# Mutating a nanobody against RimM

The target, the 16S rRNA processing protein RimM from Anaerococcus (possibly a single domain): MENKLVELLDKESSFAYGFLLYEDYEKILINNLDDQGRFDGYTLISKDLVQINEKSDFLKKLKIYNEYWKSISIGKSDSEVFKNEPDFYNIIKYAKDNRKIINIGKNLDYYELICGYVKEIGDNFAIIDAVDQNSGEIYDEFEIDIKKIKYIEVESIDNILLDFVNKQ

The starting nanobody: QVQLQESGGGLVQAGGSLRLSCAASGTLEDFFAIGWYRQAPGKERELVAGITNDDETKYADSVKSRFTISRDNAKNTVYLQMNSLKPEDTAVYYCAAFKGRVRFTQYWGQGTQVTVSS

Structure prediction before any mutation:
């Protein structure tokens, strides 16, 4: 079965787009596409932060682009990693256990979003080693309240590459 | 790819003023927003002021009415005018730029030291 392609809007602006993997009354999980239609990680986001748009000429173009990349075997998606009962805690724990860089926040205010490694996770908190996306260097450490988190992104191409450089 | 260069920091007496500059290597209009942050020893880096590409501004409560953020697109520069400085404003000040509203990317400068003596 093919998952439907959706666009997530923050107010009137496109925030993210990708294949819808999971939805409940509070949150949605999408397998992101970049603007050229390549698979680009996963976003779990609270539904009260975004409006879901299922139809547009942009999404039609993006689907065709994605089909092209798949036809030449470029890009992979393993949507089964988060398919069952995704929640913010489980994705934070996944990121810690697999040393993945995440983007995380309690809202979509970009001044408050954090990009980094998960240093520690407890029942209600996480410690994030924040990274500079230019250099890959850790510049600060933040404690977050997991109950307040409404947005997390993991396995983006940019953050995979940043982590790859960091581990050289 | 994007380089941010802060300047204008230094030592100043309490009650004095400084103007920080953040020069970008690209076109400022390509960024959705630019922010000034600061970090004092032992503290988390915190937002001081931000300005969007449509000139919406945001300020931390601790600096309201004393600091003003502005930008000059012709010079690809964002400014932080800091007036009535207090010793509590002592910190390294960092410029950050945010590109791409969808899956935003954040870029940081190297920082400039501001020291306010009593």
């Amino acid at each position: 079965m093919e998952n439907k392609l959706v666009e997530l809007l923050d107010k009137e602006s496109s925030f993210a787009y990708g294949f819808l993997l999971y939805e409940d009354y509070e949150k949605i999980l999408i397998n992101n596409l970049d603007d050229q239609g390549r698979f680009d990680g996963y976003t779990l986001i609270s539904k009260d932060l975004v409006q879901i748009n299922e139809k547009s000429d942009f999404l039609k173009k993006l689907k065709i682009y994605n089909e092209y990349w798949k036809s030449i075997s470029i890009g992979k998606s393993d949507s089964e990693v988060f398919k069952n009962e995704p929640d913010f805690y489980n994705i934070i724990k996944y990121a810690k256990d697999n040393r993945k860089i995440i983007n995380i926040g309690k809202n979509l205010d970009y001044y408050e979003l954090i990009c980094g490694y998960v240093k520690e996770i407890g029942d209600n908190f996480a410690i994030i080693d924040a990274v500079d996306q230019n250099s890959g260097e850790i510049y600060d450490e933040f404690e977050i309240d997991i109950k307040k988190i409404k947005y997390i992104e993991v396995e983006s191409i940019d953050n995979i590459l940043l982590d790859f450089v960091n581990k050289q | 790819q994007v380089q941010l260069q802060e300047s204008g920091g230094g030592l100043v007496q309490a009650g004095g003023s400084l103007r920080l500059s953040c020069a970008a290597s690209g076109t400022l209009e390509d960024f959705f927003a630019i922010g000034w942050y600061r970090q004092a020893p032992g503290k988390e880096r915190e937002l001081v002021a931000g300005i969007t590409n449509d000139d919406e501004t945001k300020y931390a409560d601790s600096v309201k009415s004393r600091f003003t953020i502005s930008r000059d697109n012709a010079k690809n520069t964002v400014y932080l005018q800091m007036n009535s400085l207090k010793p509590e404003d002592t910190a390294v000040y960092y410029c950050a730029a945010f590109k791409g509203r969808v899956r935003f990317t954040q870029y940081w400068g190297q920082g400039t030291q501001v020291t306010v003596s009593s």

The site centred on a target loop in which Tyr110 and Tyr111 lay between acidic Asp109 and Glu112. Beyond it, the nanobody's CDR3 reached target Phe15, Asp40, Gln133 and Glu153, while its framework met the target strand around Tyr139.

Every structure and binding effect here came from computational prediction, not measurement. Numbering is sequential along each chain, with no antibody scheme.

## 1. Arginine 103 to histidine

In CDR3, Arg103 formed salt bridges with target Asp40 and Glu153. With histidine, predicted binding was essentially unchanged, and the starting design remained the incumbent. His103 hydrogen-bonded to target Asp40 and lay against Glu153, Ser156 and Asp158, perhaps offsetting the lost salt bridges.

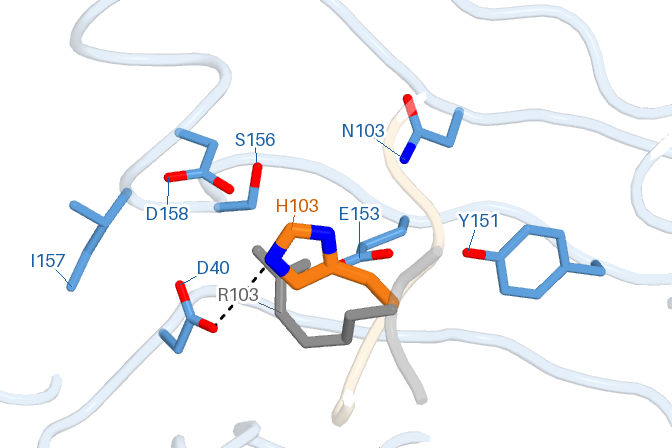
Arginine 103 (gray) to histidine (orange), with target residues in blue, including Asp40 and Glu153. Dashes in these pictures mark polar contacts in a single prediction; a bond that most other predictions lack is treated as absent in the text.

## 2. Lysine 58 to phenylalanine

Lys58 in CDR2 paired with target Asp109 and Glu112 and rested on Tyr111. Phenylalanine was predicted to impair binding and was dropped. The complex could not be modelled reliably, but losing a positive charge beside two carboxylates was a plausible cause.

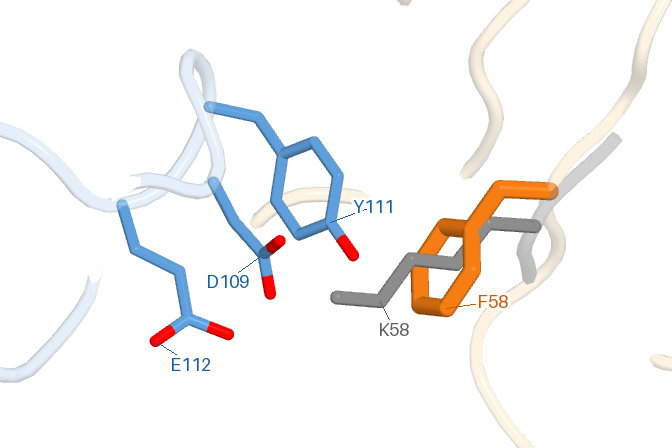
Lysine 58 to phenylalanine, with target Asp109, Tyr111 and Glu112.

## 3. Phenylalanine 98 to isoleucine

Phe98 in CDR3 sat against target Tyr110 and Tyr111. The modelled interface improved with isoleucine, and this candidate became the incumbent. Ile98 touched the same tyrosines, so the contacts offered little explanation; a smaller hydrophobic side chain may have fitted the rings more comfortably.

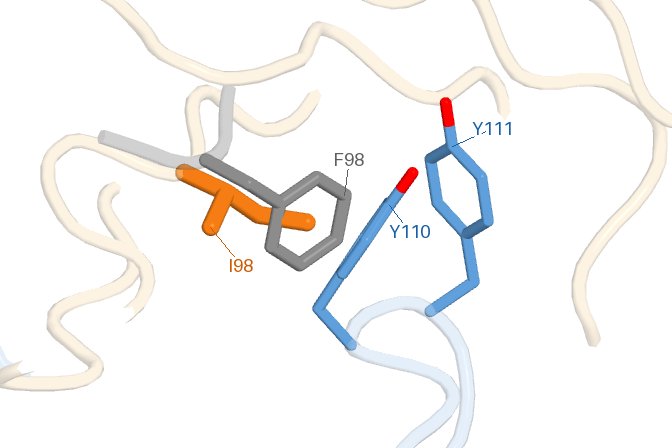
Phenylalanine 98 to isoleucine, with target Tyr110 and Tyr111.

## 4. Lysine 58 to tyrosine and arginine 101 to serine

In the incumbent, Lys58 engaged target Asp109 and Tyr111, while CDR3's Arg101 leaned on target Tyr110. Together the mutations were predicted to diminish binding sharply, and neither was kept. No dependable binding geometry emerged. Charge loss at 58 was again a suspect, although the serine could also have contributed.

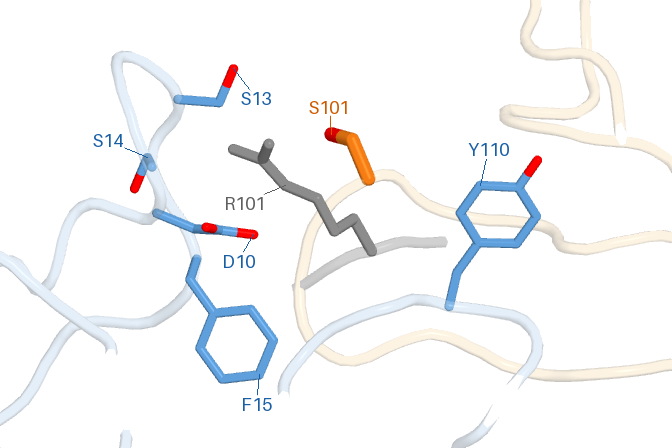
Arginine 101 to serine, with target Ser13, Phe15 and Tyr110.

## 5. Isoleucine 98 to aspartate

Binder Ile98 offered a nonpolar surface to target Tyr110 and Tyr111. Predicted binding was greatly reduced with aspartate, so isoleucine stayed. The nanobody's placement was too uncertain to read contacts from, but burying a carboxylate against aromatic rings would probably be costly.

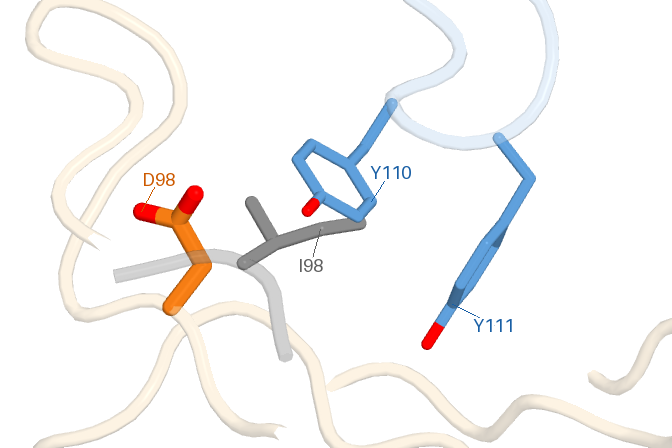
Isoleucine 98 to aspartate, with target Tyr110 and Tyr111.

## 6. Phenylalanine 32 to leucine and glutamine 106 to arginine

Phe32 in CDR1 touched target Tyr110, and Gln106 in CDR3 hydrogen-bonded through its backbone to target Gln133. The pair was predicted to boost binding, and both were carried forward.

Leu32 still met target Tyr110. Arg106 kept a bond to target Gln133 and added hydrogen bonds to the backbone of Tyr110 and Leu113. Arginine's reach and multiple donors suit backbone carbonyls, though this candidate did not separate the two mutations.

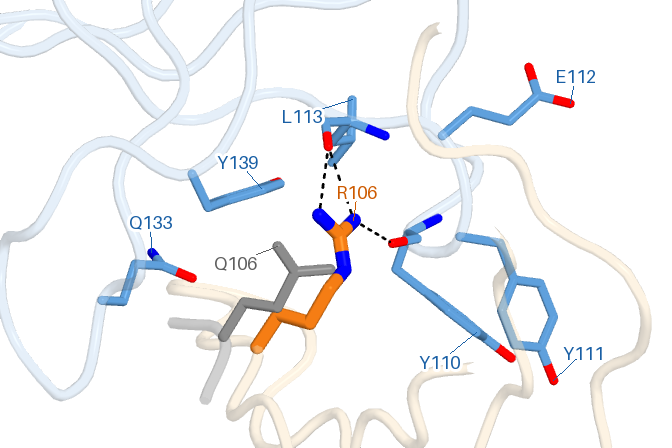
Glutamine 106 to arginine, with target Tyr110, Leu113 and Gln133.

## 7. Lysine 58 to arginine

Binder Lys58 bridged target Asp109 and Glu112 alongside Tyr111. Arginine left predicted binding about the same, and the incumbent stood. Arg58 reproduced all three contacts, suggesting that either long, positive side chain could serve.

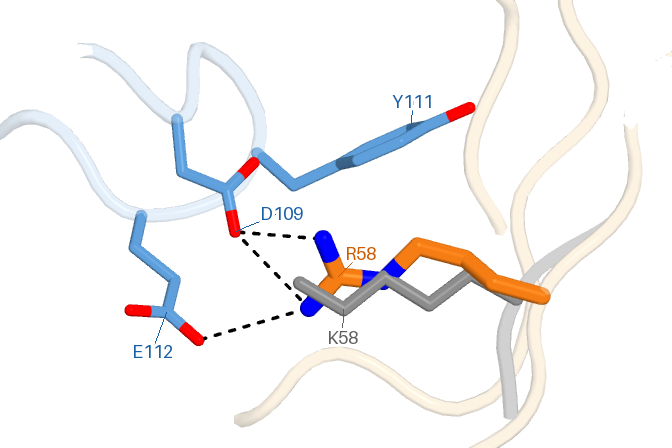
Lysine 58 to arginine, with target Asp109, Tyr111 and Glu112.

## 8. Phenylalanine 104 to tyrosine

CDR3's Phe104 contacted target Asn103 and Leu113, with a backbone hydrogen bond to Gln133. Predicted binding hardly changed with tyrosine, which was not adopted. The ring now lay against target Phe15 and Tyr110, apparently an even trade.

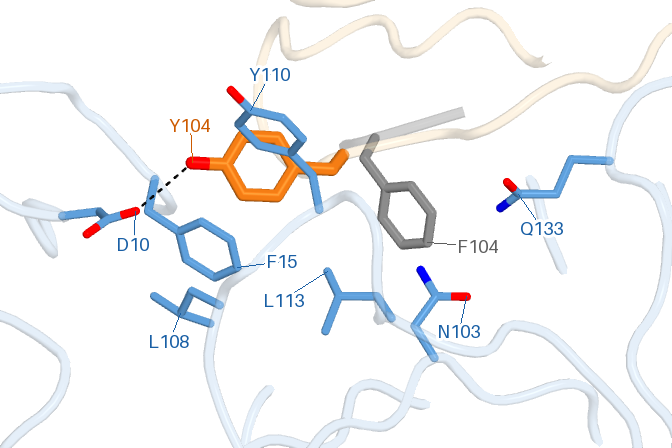
Phenylalanine 104 to tyrosine, with target Phe15, Asn103, Tyr110 and Leu113.

## 9. Threonine 52 to methionine and arginine 106 to asparagine

Thr52 in CDR2 only grazed target Tyr110 and Tyr111, whereas binder Arg106 bonded to target Tyr110, Leu113 and Gln133. The modelled interface deteriorated markedly, and both mutations were discarded.

Met52 settled against target Tyr111, while Asn106 held target Gln133 but made no bonds to the tyrosine loop. Asparagine was probably too short, though methionine may have shared the blame.

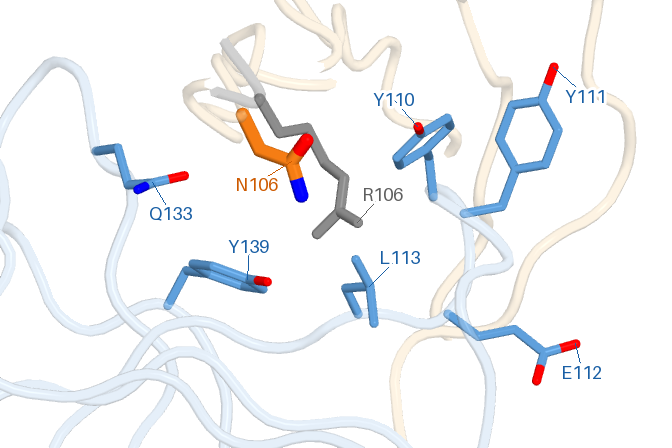
Arginine 106 to asparagine, with target Tyr110, Leu113 and Gln133.

## 10. Arginine 106 to phenylalanine

This mutation replaced binder Arg106 alone, which hydrogen-bonded to the target backbone at Tyr110 and Leu113. It was predicted to impair binding severely, so arginine remained. Phe106 lay against target Tyr110, but its ring could not donate those bonds, which suggested that packing was a poor substitute for them.

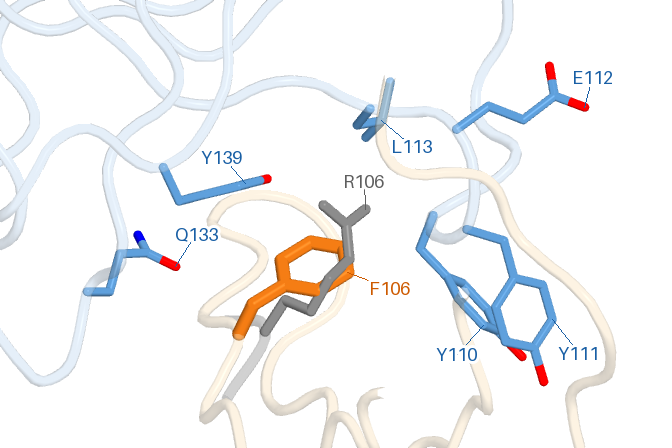
Arginine 106 to phenylalanine, with target Tyr110, Leu113 and Gln133.

## 11. Glycine 50 to serine

Gly50 in CDR2 made only glancing contact with target Tyr111. Serine greatly reduced predicted binding and was rejected. It gained a hydrogen bond and packing with target Tyr110, but target Tyr111 lost its contact with binder Ala33 and its bond to the backbone of binder Ile51. Even a small side chain seemed to crowd that tyrosine.

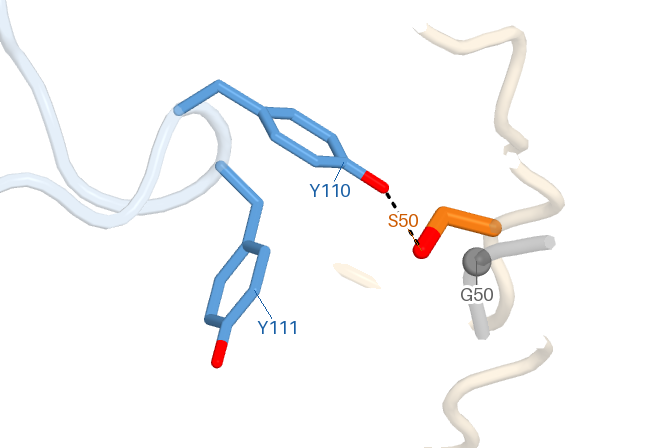
Glycine 50 to serine, with target Tyr110 and Tyr111.

## 12. Phenylalanine 104 to proline

Binder Phe104 still touched target Asn103 and Leu113 and bonded to Gln133. Proline was predicted to improve binding and entered the incumbent.

Pro104 nestled among target Phe15, Tyr110 and Leu113. Binder Arg101 and Val102 gained contacts with target Ser13 and Ser14, and binder Arg103 formed a backbone-to-backbone hydrogen bond with target Phe15, although Arg106 lost its bond to target Tyr110. Tyrosine at 104 had reached the same two rings without benefit, so proline may have helped by shaping CDR3 to lie along the target strand.

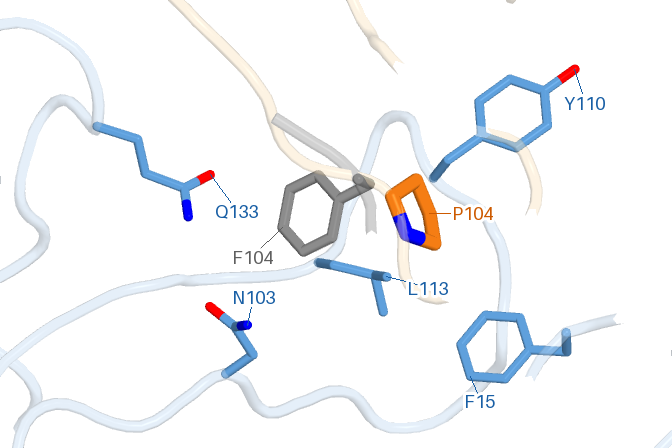
Phenylalanine 104 to proline, with target Phe15, Tyr110 and Leu113.

## 13. Glycine 50 to proline

Binder Gly50, with no side chain, just brushed target Tyr111. The modelled interface deteriorated badly with proline, and glycine was retained. Pro50 pressed on that tyrosine, but binder Ile51 again lost its bond to it, and Lys58 lost its salt bridge to target Glu112. As with serine, filling this space probably disturbed the tyrosine's seating.

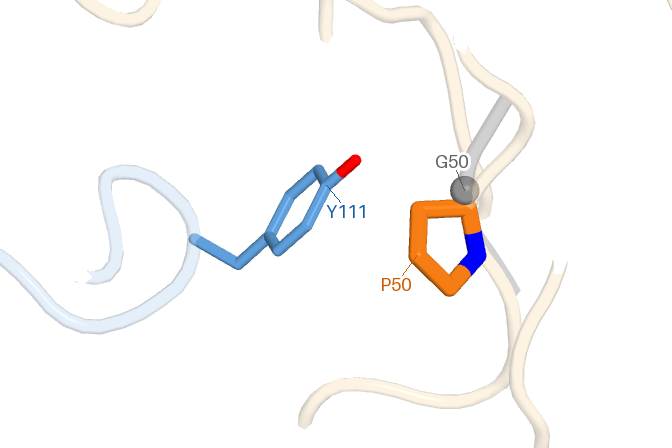
Glycine 50 to proline, with target Tyr111.

## 14. Isoleucine 98 to tryptophan

Binder Ile98 lay against target Tyr110 and Tyr111. Tryptophan was predicted to diminish binding substantially, leaving the incumbent in place. Trp98 touched both rings and bonded to the Tyr110 backbone, yet CDR3 lost contacts with target Ser13, Phe15 and Ala16. The bulky indole may have pushed CDR3 away from that strand.

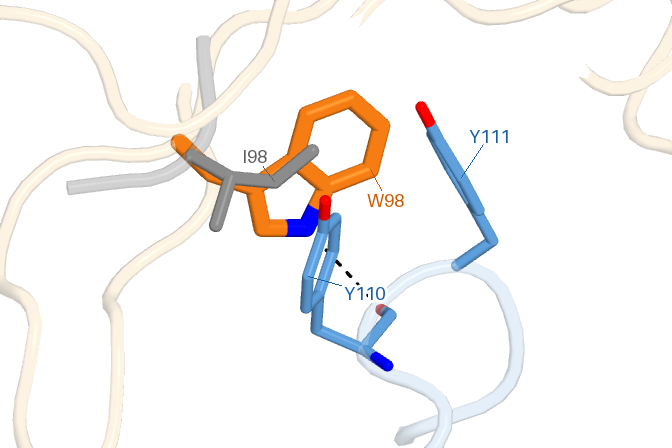
Isoleucine 98 to tryptophan, with target Tyr110 and Tyr111.

## 15. Proline 104 to histidine and arginine 106 to lysine

Binder Pro104 contacted target Phe15, Tyr110 and Leu113, while Arg106 bonded to target Tyr111, Leu113, Gln133 and Tyr139. Predicted binding was reduced, and neither mutation was kept.

His104 touched only target Tyr110, and Lys106 preserved the bonds except that to target Tyr139. CDR3 also lost contact with target Ser13 and Ser14. Either a looser loop or lysine's less extensive hydrogen bonding could have been responsible.

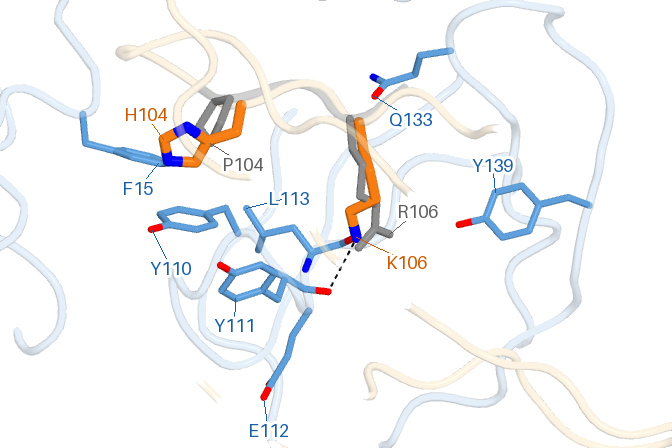
Proline 104 to histidine and arginine 106 to lysine, with target Phe15, Tyr110, Leu113 and Tyr139.

## The final design and what the target wants

The best design of the run: QVQLQESGGGLVQAGGSLRLSCAASGTLEDFLAIGWYRQAPGKERELVAGITNDDETKYADSVKSRFTISRDNAKNTVYLQMNSLKPEDTAVYYCAAIKGRVRPTRYWGQGTQVTVSS

It combined phenylalanine 32 to leucine, phenylalanine 98 to isoleucine, phenylalanine 104 to proline and glutamine 106 to arginine. Predicted binding was greatly improved over the start, and the interface was modelled with confidence.

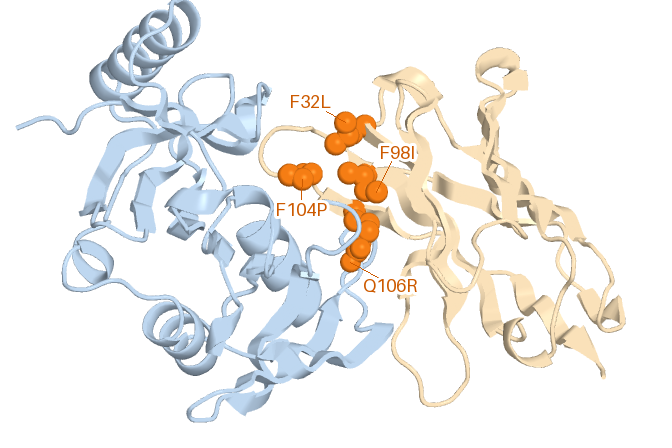
The final complex, with the target pale blue, the binder pale orange and the mutated side chains as orange spheres.

The predictions favored a binder that cradled target Tyr110 and Tyr111 without crowding them. On the binder, that meant glycine at 50, a medium-sized hydrophobic residue at 98, and lysine or arginine at 58 facing the flanking acids. They also favored arginine at 106 to hydrogen-bond to the target loop's backbone, and proline at 104 beside target Phe15. Leucine at binder position 32 was compatible but never tested alone, and position 103 tolerated histidine.

They argued against aromatics at 58, aspartate or tryptophan at 98, giving up the long hydrogen-bond donor at 106, and adding a side chain at 50, even where the replacement made new contacts of its own.